# Fitting a nanobody to a loop and its flanking helices on a putative redox-active protein

A surface that mixes charged, polar and nonpolar groups sets a binder competing tasks. Nonpolar side chains must be covered closely, while any polar group that loses its water needs a new partner. The site studied here, on a putative redox-active protein (C_GCAxxG_C_C), posed this problem across a short loop and the helices around it, where aspartates, lysines and arginine lay among aromatic rings.

Target sequence: MGNDVKQAQDYFRNGLYCSQAVLMTFCERYGLDKDTAFKISCGLNSGARCADICGAASGAILVIGLKHGGSKEICNAKTEEFLRSFKDKTSGILCRDILGCDISTEEGRDKAKREGLFGTVCVSAVAGAAKALDELGY

Starting nanobody sequence: EVQLVESGGGLVQAGESLRLSCAASGSTDTSLGMGWYRQPPGKQREGVAAIYPGDFRRYAESVKGRFAISKANAKNTVYLQMNSLRPEDTAVYYCKVTVDFDEYWGQGTQVTVSS

Predicted starting complex, target first:
Amino acid sequence: MGNDVKQAQDYFRNGLYCSQAVLMTFCERYGLDKDTAFKISCGLNSGARCADICGAASGAILVIGLKHGGSKEICNAKTEEFLRSFKDKTSGILCRDILGCDISTEEGRDKAKREGLFGTVCVSAVAGAAKALDELGY
Amino acid sequence: EVQLVESGGGLVQAGESLRLSCAASGSTDTSLGMGWYRQPPGKQREGVAAIYPGDFRRYAESVKGRFAISKANAKNTVYLQMNSLRPEDTAVYYCKVTVDFDEYWGQGTQVTVSS
Repeated sequence: MGNDVKQAQDYFRNGLYCSQAVLMTFCERYGLDKDTAFKISCGLNSGARCADICGAASGAILVIGLKHGGSKEICNAKTEEFLRSFKDKTSGILCRDILGCDISTEEGRDKAKREGLFGTVCVSAVAGAAKALDELGY
Repeated sequence: EVQLVESGGGLVQAGESLRLSCAASGSTDTSLGMGWYRQPPGKQREGVAAIYPGDFRRYAESVKGRFAISKANAKNTVYLQMNSLRPEDTAVYYCKVTVDFDEYWGQGTQVTVSS
């Protein structure tokens, strides 16, 4: 729903990491309180601090695990389904690819801040993750 | 360009209450992540309370049940209601605001709680 996308973007714009924003938007539907969601997703920001998998995607994968993690096979399939949708919306999966720079380095963080990439590219990635989850029935 | 105006600090006796306020003003009207930090004498600054969109609130364990954070969205103002104050709550309290991924800090307001 459009409310989920807006909520995730509002979280992200107002001091939460992309991983926290996505997980916290959906977590209570699947029995996880927001405080716990805040904590467990914290280190997944900035592509798990190494510019790897996008934190917004990581947050969404945790949502998928909450719903489907009781079955390894179902959870794997649902995760792959999400990642295809996410990649279509964002044109990438890795933080460094989506941003075009490596924010695990000082140089990459400075570039991203200077060019406003967090407020444009990353906001769109958070929106893309939340939108993909909505469309897939979460 | 973002300016923070803190108020409400002072000297009180243990068990009393204070209410801090922090108004954010400047060139932007965007929604803000807002919160309070404190620096006790001779110690590092520590988080006290924060409020995020959707009324999601977090508190340091040492203040849960005694402090309450709230926000007036129309004025971009955050409040900290501090009840049942203890001498260990003595600190300079700082407002923090995040605007489009930039952090801004107030100058701080002294809260002193005497036994």

Nothing was measured at the bench: every structure was computed, and every outcome was judged from how favorable the predicted interface appeared. Each design was made from the best one so far, called the working design, and compared with it. Residues were numbered sequentially along each chain, not by an antibody convention.

## 1. T28D

The CDR1 mutation T28D was predicted to be harmless, with no appreciable gain. Neither the binder's original Thr28 nor the aspartate replacing it made a lasting contact with the target, so the added charge presumably had little to act on. The starting sequence remained the working design.

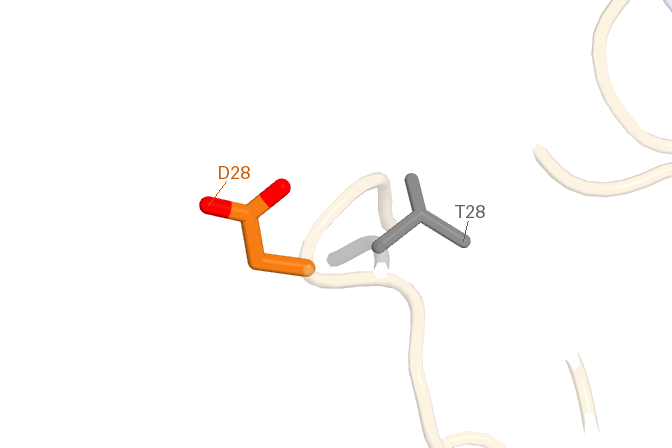
T28D, with the old binder laid onto the new pose, the old side chain in gray and the new in orange; target residues, blue in close-ups, were too distant to draw. In every panel, a dashed line is a polar contact in that particular model; the description keeps to bonds found in a majority of the models.

## 2. Y52D, P53Q and F56Y

Together, the CDR2 mutations Y52D, P53Q and F56Y were predicted to be very harmful. In the working design, Tyr52 lay against the target's Gly15, Leu16 and Phe38, Pro53 against its Asp10, Tyr11 and Asn14, and Phe56 against its Met24, Lys34, Asp35 and Phe38. The mutant could not be placed reliably on the target and was discarded. Making this whole patch more polar may have spoiled its packing, although no single mutation could be blamed.

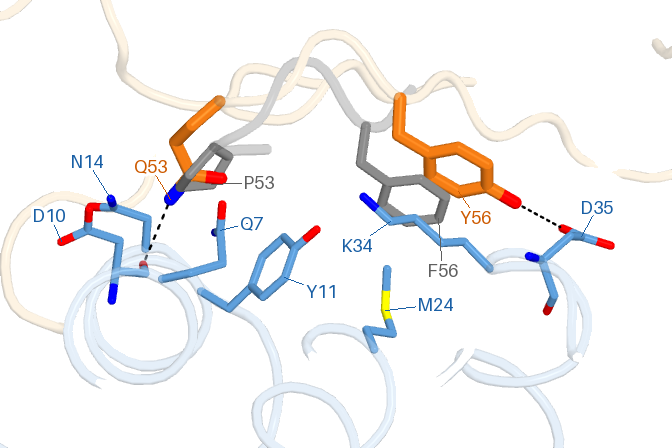
F56Y and P53Q, with target residues including Asp10, Tyr11, Met24 and Lys34.

## 3. Y52R, F56Y and T98I

Combining Y52R, F56Y and T98I was predicted to be severely harmful, and the working design stood. The mutations altered the binder's Tyr52 and Phe56, which both met target Phe38, and CDR3 Thr98, which rested on target Gly15. No dependable binding orientation emerged, so the new contacts were unknown. A charged arginine might suit the nonpolar surface around target Leu16 poorly, but it was not tested alone.

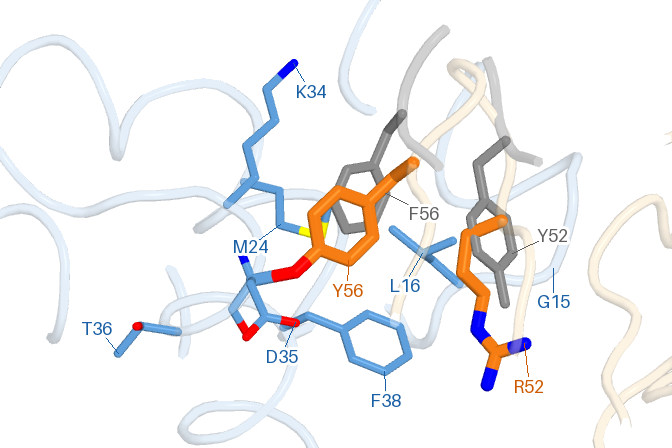
F56Y and Y52R, with target residues including Leu16, Met24, Asp35 and Phe38.

## 4. P53N, R58V and D102L

P53N, R58V and D102L were predicted to be harmless as a set, but brought no advantage and were not kept. Binder Asn53 retained only Tyr11 of the proline's target partners, and Val58 still met target Phe38 but lost the arginine's salt bridge to Asp35. Binder position 102 had little contact before or after. The binder's Tyr52 gained packing against target Tyr11 and Asn14, perhaps offsetting the losses, while its framework Lys64 came near the target's similarly charged Lys39.

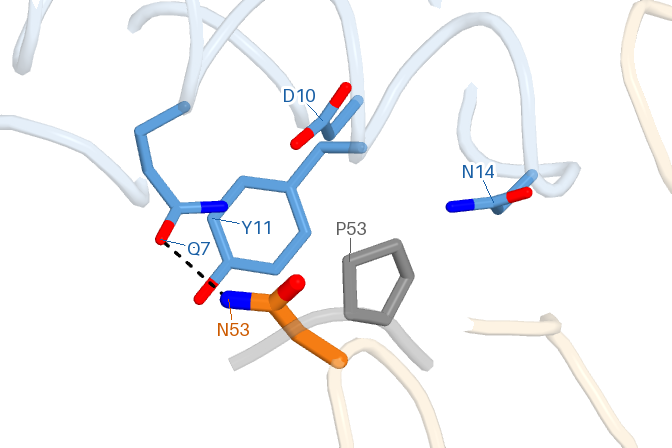
P53N beside target Gln7, Asp10, Tyr11 and Asn14.

## 5. F101Y

Adding a hydroxyl in CDR3 through F101Y was predicted to be harmless. Like the phenylalanine, binder Tyr101 sat among the target's Phe12, Arg13, Phe118, Gly119 and Val123, which suggested that either ring could fill this space. A hydrogen bond appeared between its backbone and that of Arg13, while binder Tyr52 lost contact with target Gly15. The working design was unchanged.

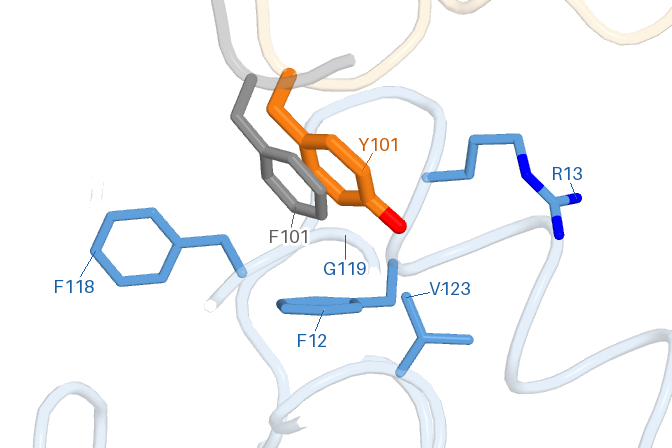
F101Y among target Phe12, Arg13, Phe118, Gly119 and Val123.

## 6. G33I, P53G and F56I

The mutations G33I, P53G and F56I were predicted to be highly harmful and were dropped. Binder Gly33 had only grazed target Asn14, whereas Pro53 and Phe56 had supplied much of the CDR2 packing. With no credible placement for the mutant, the cause remained open. Crowding at position 33, a looser backbone at 53 and loss of the ring at 56 were all plausible.

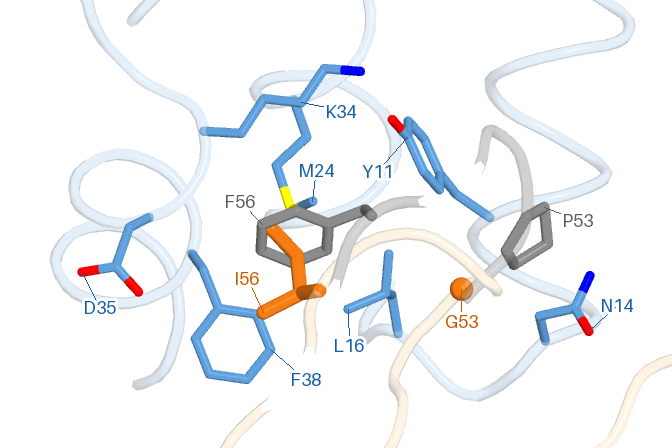
F56I and P53G, with target residues including Tyr11, Asn14, Met24 and Phe38.

## 7. Y52L

On its own, Y52L was predicted to be harmful. The binder's tyrosine had spanned target Gly15, Leu16 and Phe38, but leucine reached only Leu16. Nonpolar character alone therefore seemed insufficient at this junction of loop and helix, and Tyr52 was retained.

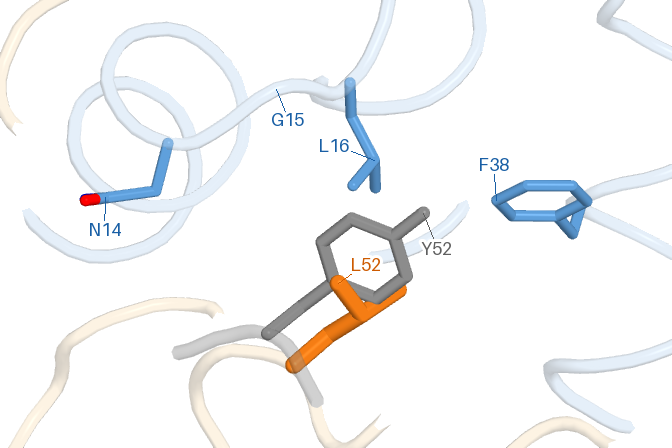
Y52L beside target Asn14, Gly15, Leu16 and Phe38.

## 8. R58K

R58K was predicted to be harmless, making essentially no difference. Binder Lys58 preserved both the salt bridge to target Asp35 and the packing on Phe38, as might be expected of another long side chain with a positive tip. Arginine stayed in the working design.

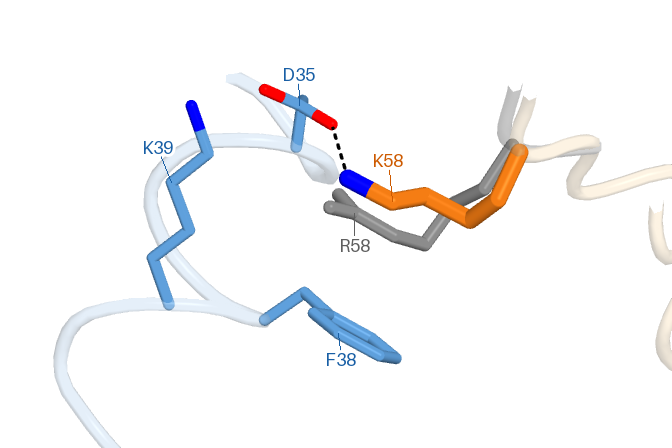
R58K beside target Asp35, Phe38 and Lys39.

## 9. S31N, G33S and D100N

Together, S31N, G33S and D100N were predicted to be helpful. The original binder residues had only brushed the target's Arg13 or Asn14. In CDR1, Asn31 now packed against target Asp10 and made a backbone hydrogen bond to Asn14, while Ser33 bonded to the backbone of Asn14. In CDR3, Asn100 hydrogen-bonded to target Arg13, including a link between their backbones, and made a backbone bond to Asn14.

These small polar side chains appeared to complement the polar groups where the target's helix ran into its loop, although their separate contributions were unknown. All three entered the working design.

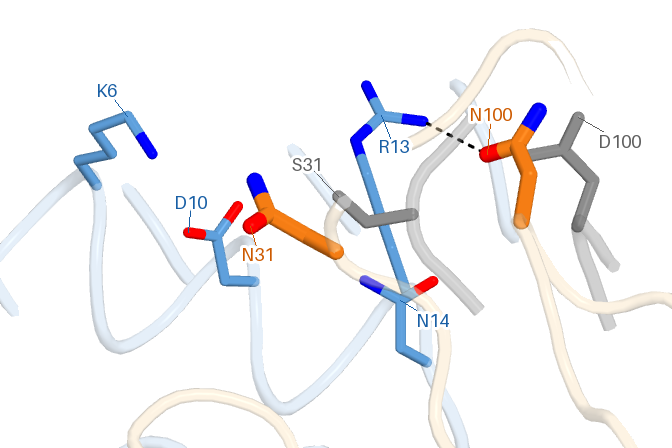
S31N and D100N beside target Lys6, Asp10, Arg13 and Asn14.

## 10. L32A, Y52W and R58K

The combination of L32A, Y52W and R58K was predicted to be very harmful and was set aside. Binder Trp52 still met target Leu16 and Phe38 and added a hydrogen bond to the Asn14 backbone. Lys58 kept its salt bridge, and Ala32 remained peripheral. Elsewhere in the binder, Ser33 gained packing on target Asn14 and Thr98 lost it on Gly15. These modest shifts did not explain so large a decline.

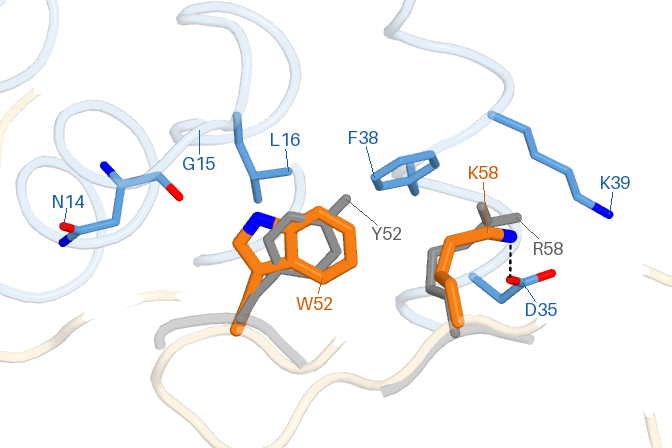
Y52W and R58K, with target residues including Asn14, Leu16, Asp35 and Phe38.

## 11. L32M

In CDR1, L32M was predicted to be helpful and was carried forward. Direct contacts did not account for this, since binder Met32, like the leucine, scarcely reached target Asn14. Binder Pro53 did gain packing against target Tyr11, so methionine may have acted indirectly by adjusting how the binding loops sat.

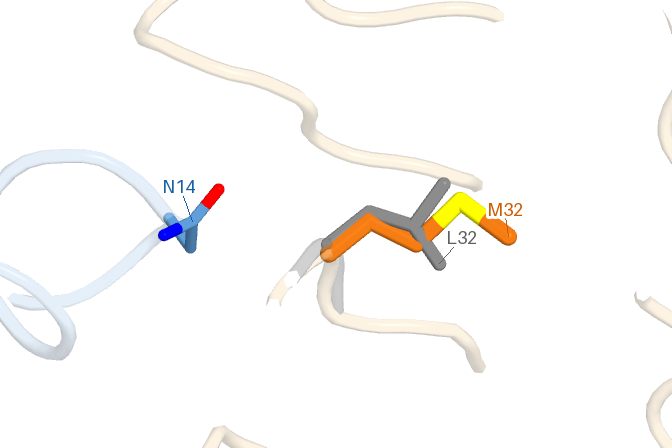
L32M near target Asn14.

## 12. F56L

The single mutation F56L was predicted to be severely harmful, and Phe56 was kept. Binder Leu56 touched the same target residues as the ring had: Met24, Lys34, Asp35 and Phe38. Nearby, the binder's Pro53 lost target Asp10, while its Tyr52 and Arg58 gained packing on Gly15 and Lys39, respectively. The contacts gave no clear explanation, though a broad, flat ring may have fitted this surface more closely than a branched chain.

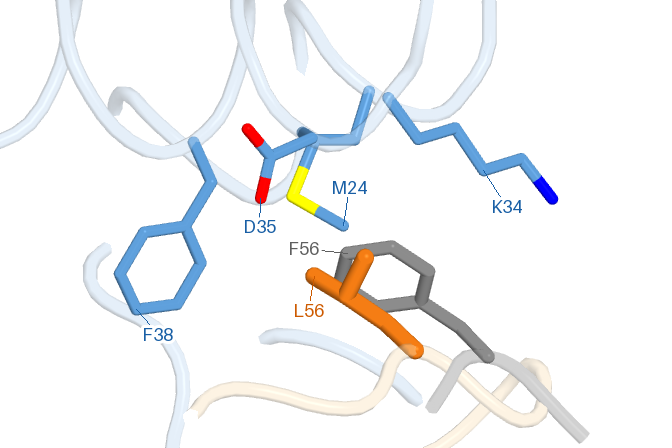
F56L among target Met24, Lys34, Asp35 and Phe38.

## 13. N31L

Exchanging an amide for a hydrocarbon through N31L was predicted to be harmful. In the working design, Asn31 both packed against and hydrogen-bonded to target Asp10, and made a backbone bond to Asn14. Leucine, similar in size, preserved only the packing. This suggested that hydrogen bonding mattered here, and the asparagine stayed.

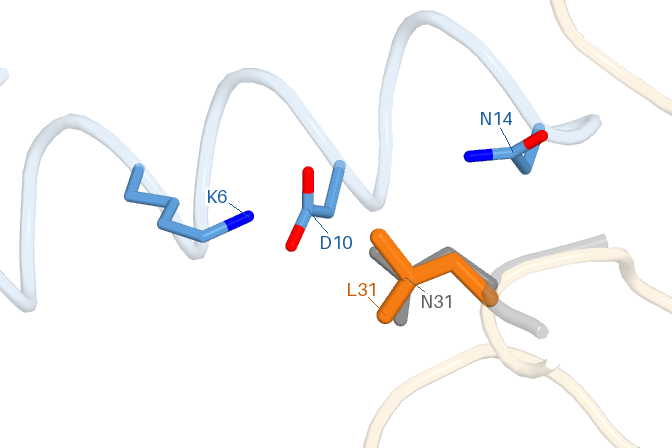
N31L beside target Lys6, Asp10 and Asn14.

## 14. G54Y

Introducing a ring into CDR2 with G54Y was predicted to be helpful. Binder Gly54 had hardly met target Gln7, whereas tyrosine lay along Gln7, Asp10 and Tyr11 and hydrogen-bonded to Asp10. A ring with a polar tip seemed well matched to this mixed helical face. The binder's Tyr52 also regained target Gly15, and its Arg58 no longer sat near the positive charge of target Lys39. Tyr54 joined the working design.

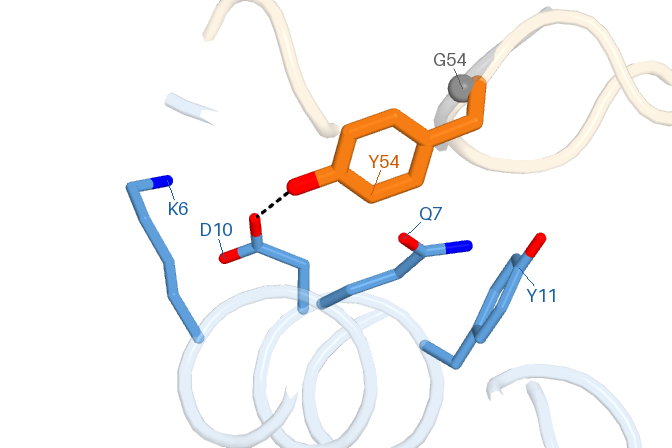
G54Y beside target Lys6, Gln7, Asp10 and Tyr11.

## 15. Y52W, P53I and F101Q

Made together, Y52W, P53I and F101Q were predicted to be highly harmful and were not adopted. Binder Trp52 and Ile53 kept most of the earlier packing. Gln101 hydrogen-bonded to the backbones of target Phe12 and Leu16, but lost the ring's contacts with Arg13, Gly119 and Val123. Contacts around target Asn14 also rearranged, and binder Asn31 stopped packing on Asp10. Reduced nonpolar coverage at position 101 was a plausible cause, but could not be separated from the other mutations.

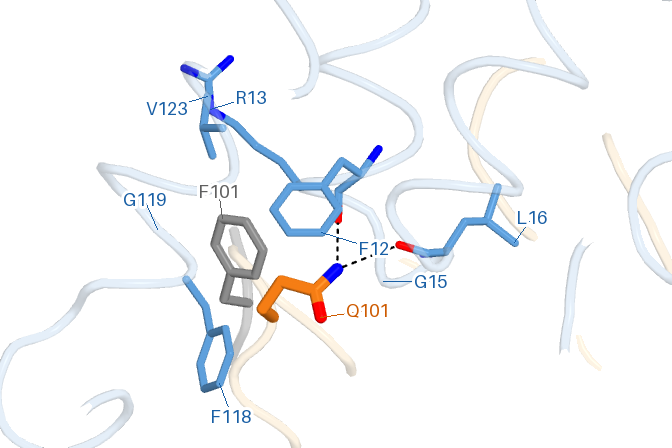
F101Q, with target residues including Phe12, Arg13, Leu16 and Val123.

## 16. T98I

T98I was predicted to be harmless, though no better than the working design, which kept its threonine. Both side chains at binder position 98 rested on target Asn14 and Gly15. Because isoleucine shares threonine's branching but lacks its hydroxyl, that group appeared dispensable here.

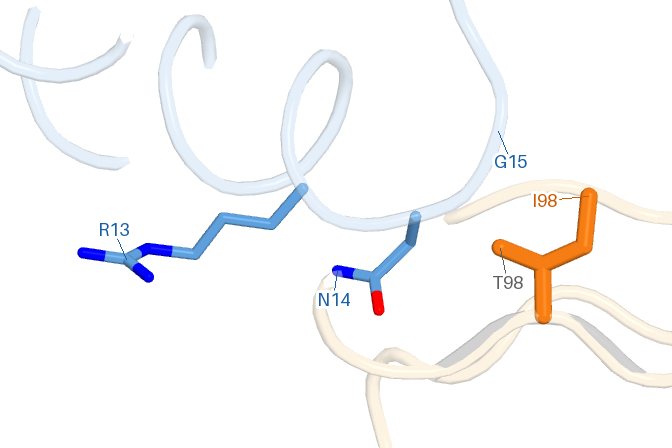
T98I beside target Arg13, Asn14 and Gly15.

## 17. S33A, Y52L and F101Y

As a group, S33A, Y52L and F101Y were predicted to be harmful, and none was kept. In the binder, Ala33 lost the hydrogen bond to the target's Asn14 backbone, Leu52 lost target Gly15, and Tyr101 lost target Val123. The binder's Asn31 and Pro53 also withdrew from Asp10. Its Asp29 gained a salt bridge to target Arg13 and a hydrogen bond to Asn14, apparently without compensating. The outcome was consistent with that of Y52L alone, but did not isolate it.

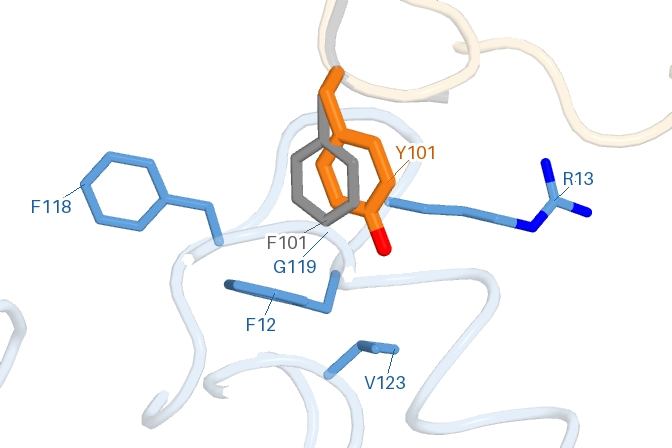
F101Y among target Phe12, Arg13, Phe118, Gly119 and Val123.

## 18. Y54L

The mutation Y54L was predicted to be harmful, so tyrosine was retained. Binder Leu54 still met target Gln7 and Tyr11 but neither packed against nor hydrogen-bonded to Asp10, and binder Tyr52 lost target Gly15. The advantage of tyrosine probably lay in its reach, its hydroxyl or both.

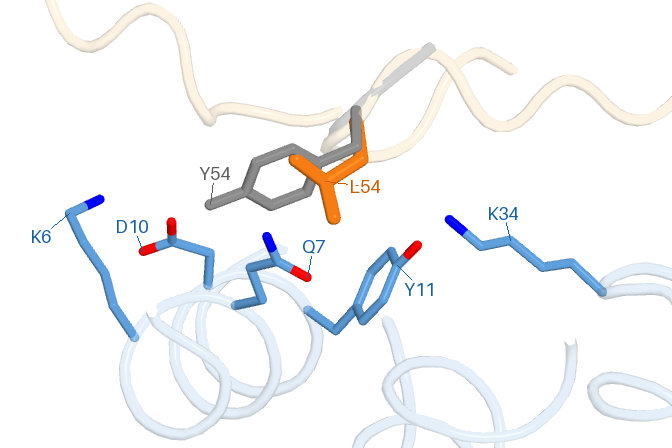
Y54L beside target Lys6, Gln7, Asp10, Tyr11 and Lys34.

## The best design and what the predictions favored

Design 14 was the best overall, carrying S31N, L32M, G33S, G54Y and D100N. It was predicted to be far better than the starting nanobody, and its interface was modelled with confidence.

Final nanobody sequence: EVQLVESGGGLVQAGESLRLSCAASGSTDTNMSMGWYRQPPGKQREGVAAIYPYDFRRYAESVKGRFAISKANAKNTVYLQMNSLRPEDTAVYYCKVTVNFDEYWGQGTQVTVSS

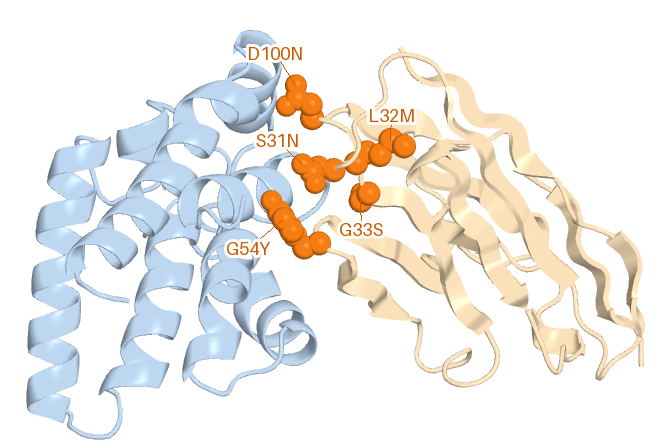
The whole final complex, with the target in pale blue, the binder in pale orange and the side chains that differed from the start as orange spheres.

The predictions favored a binder that combined aromatic packing with small hydrogen-bonding side chains. In CDR2, Tyr52 covered the target's Gly15, Leu16 and Phe38, Tyr54 lay along its Gln7, Asp10 and Tyr11, and Phe56 occupied the patch around its Met24 and Phe38. In CDR3, position 101 accepted phenylalanine or tyrosine against target Phe12 and its neighbors. The binder's Asn31, Ser33 and Asn100, helpful as a group, supplied hydrogen bonds to target Asp10, Arg13 and Asn14, with only Asn31 supported by a separate test. Methionine was preferred to leucine at binder position 32 for reasons that remained unclear, while positions 28, 58 and 98 tolerated the single mutations tried.

The clearest thing to avoid was leucine in place of the rings at binder positions 52, 54 and especially 56, or in place of the amide at 31. Every combination that altered Tyr52 or Phe56 was also disfavored, including those with the larger tryptophan at 52. By these predictions, the target was best served by keeping those aromatic side chains and giving the polar groups around its Asp10, Arg13 and Asn14 partners for hydrogen bonding.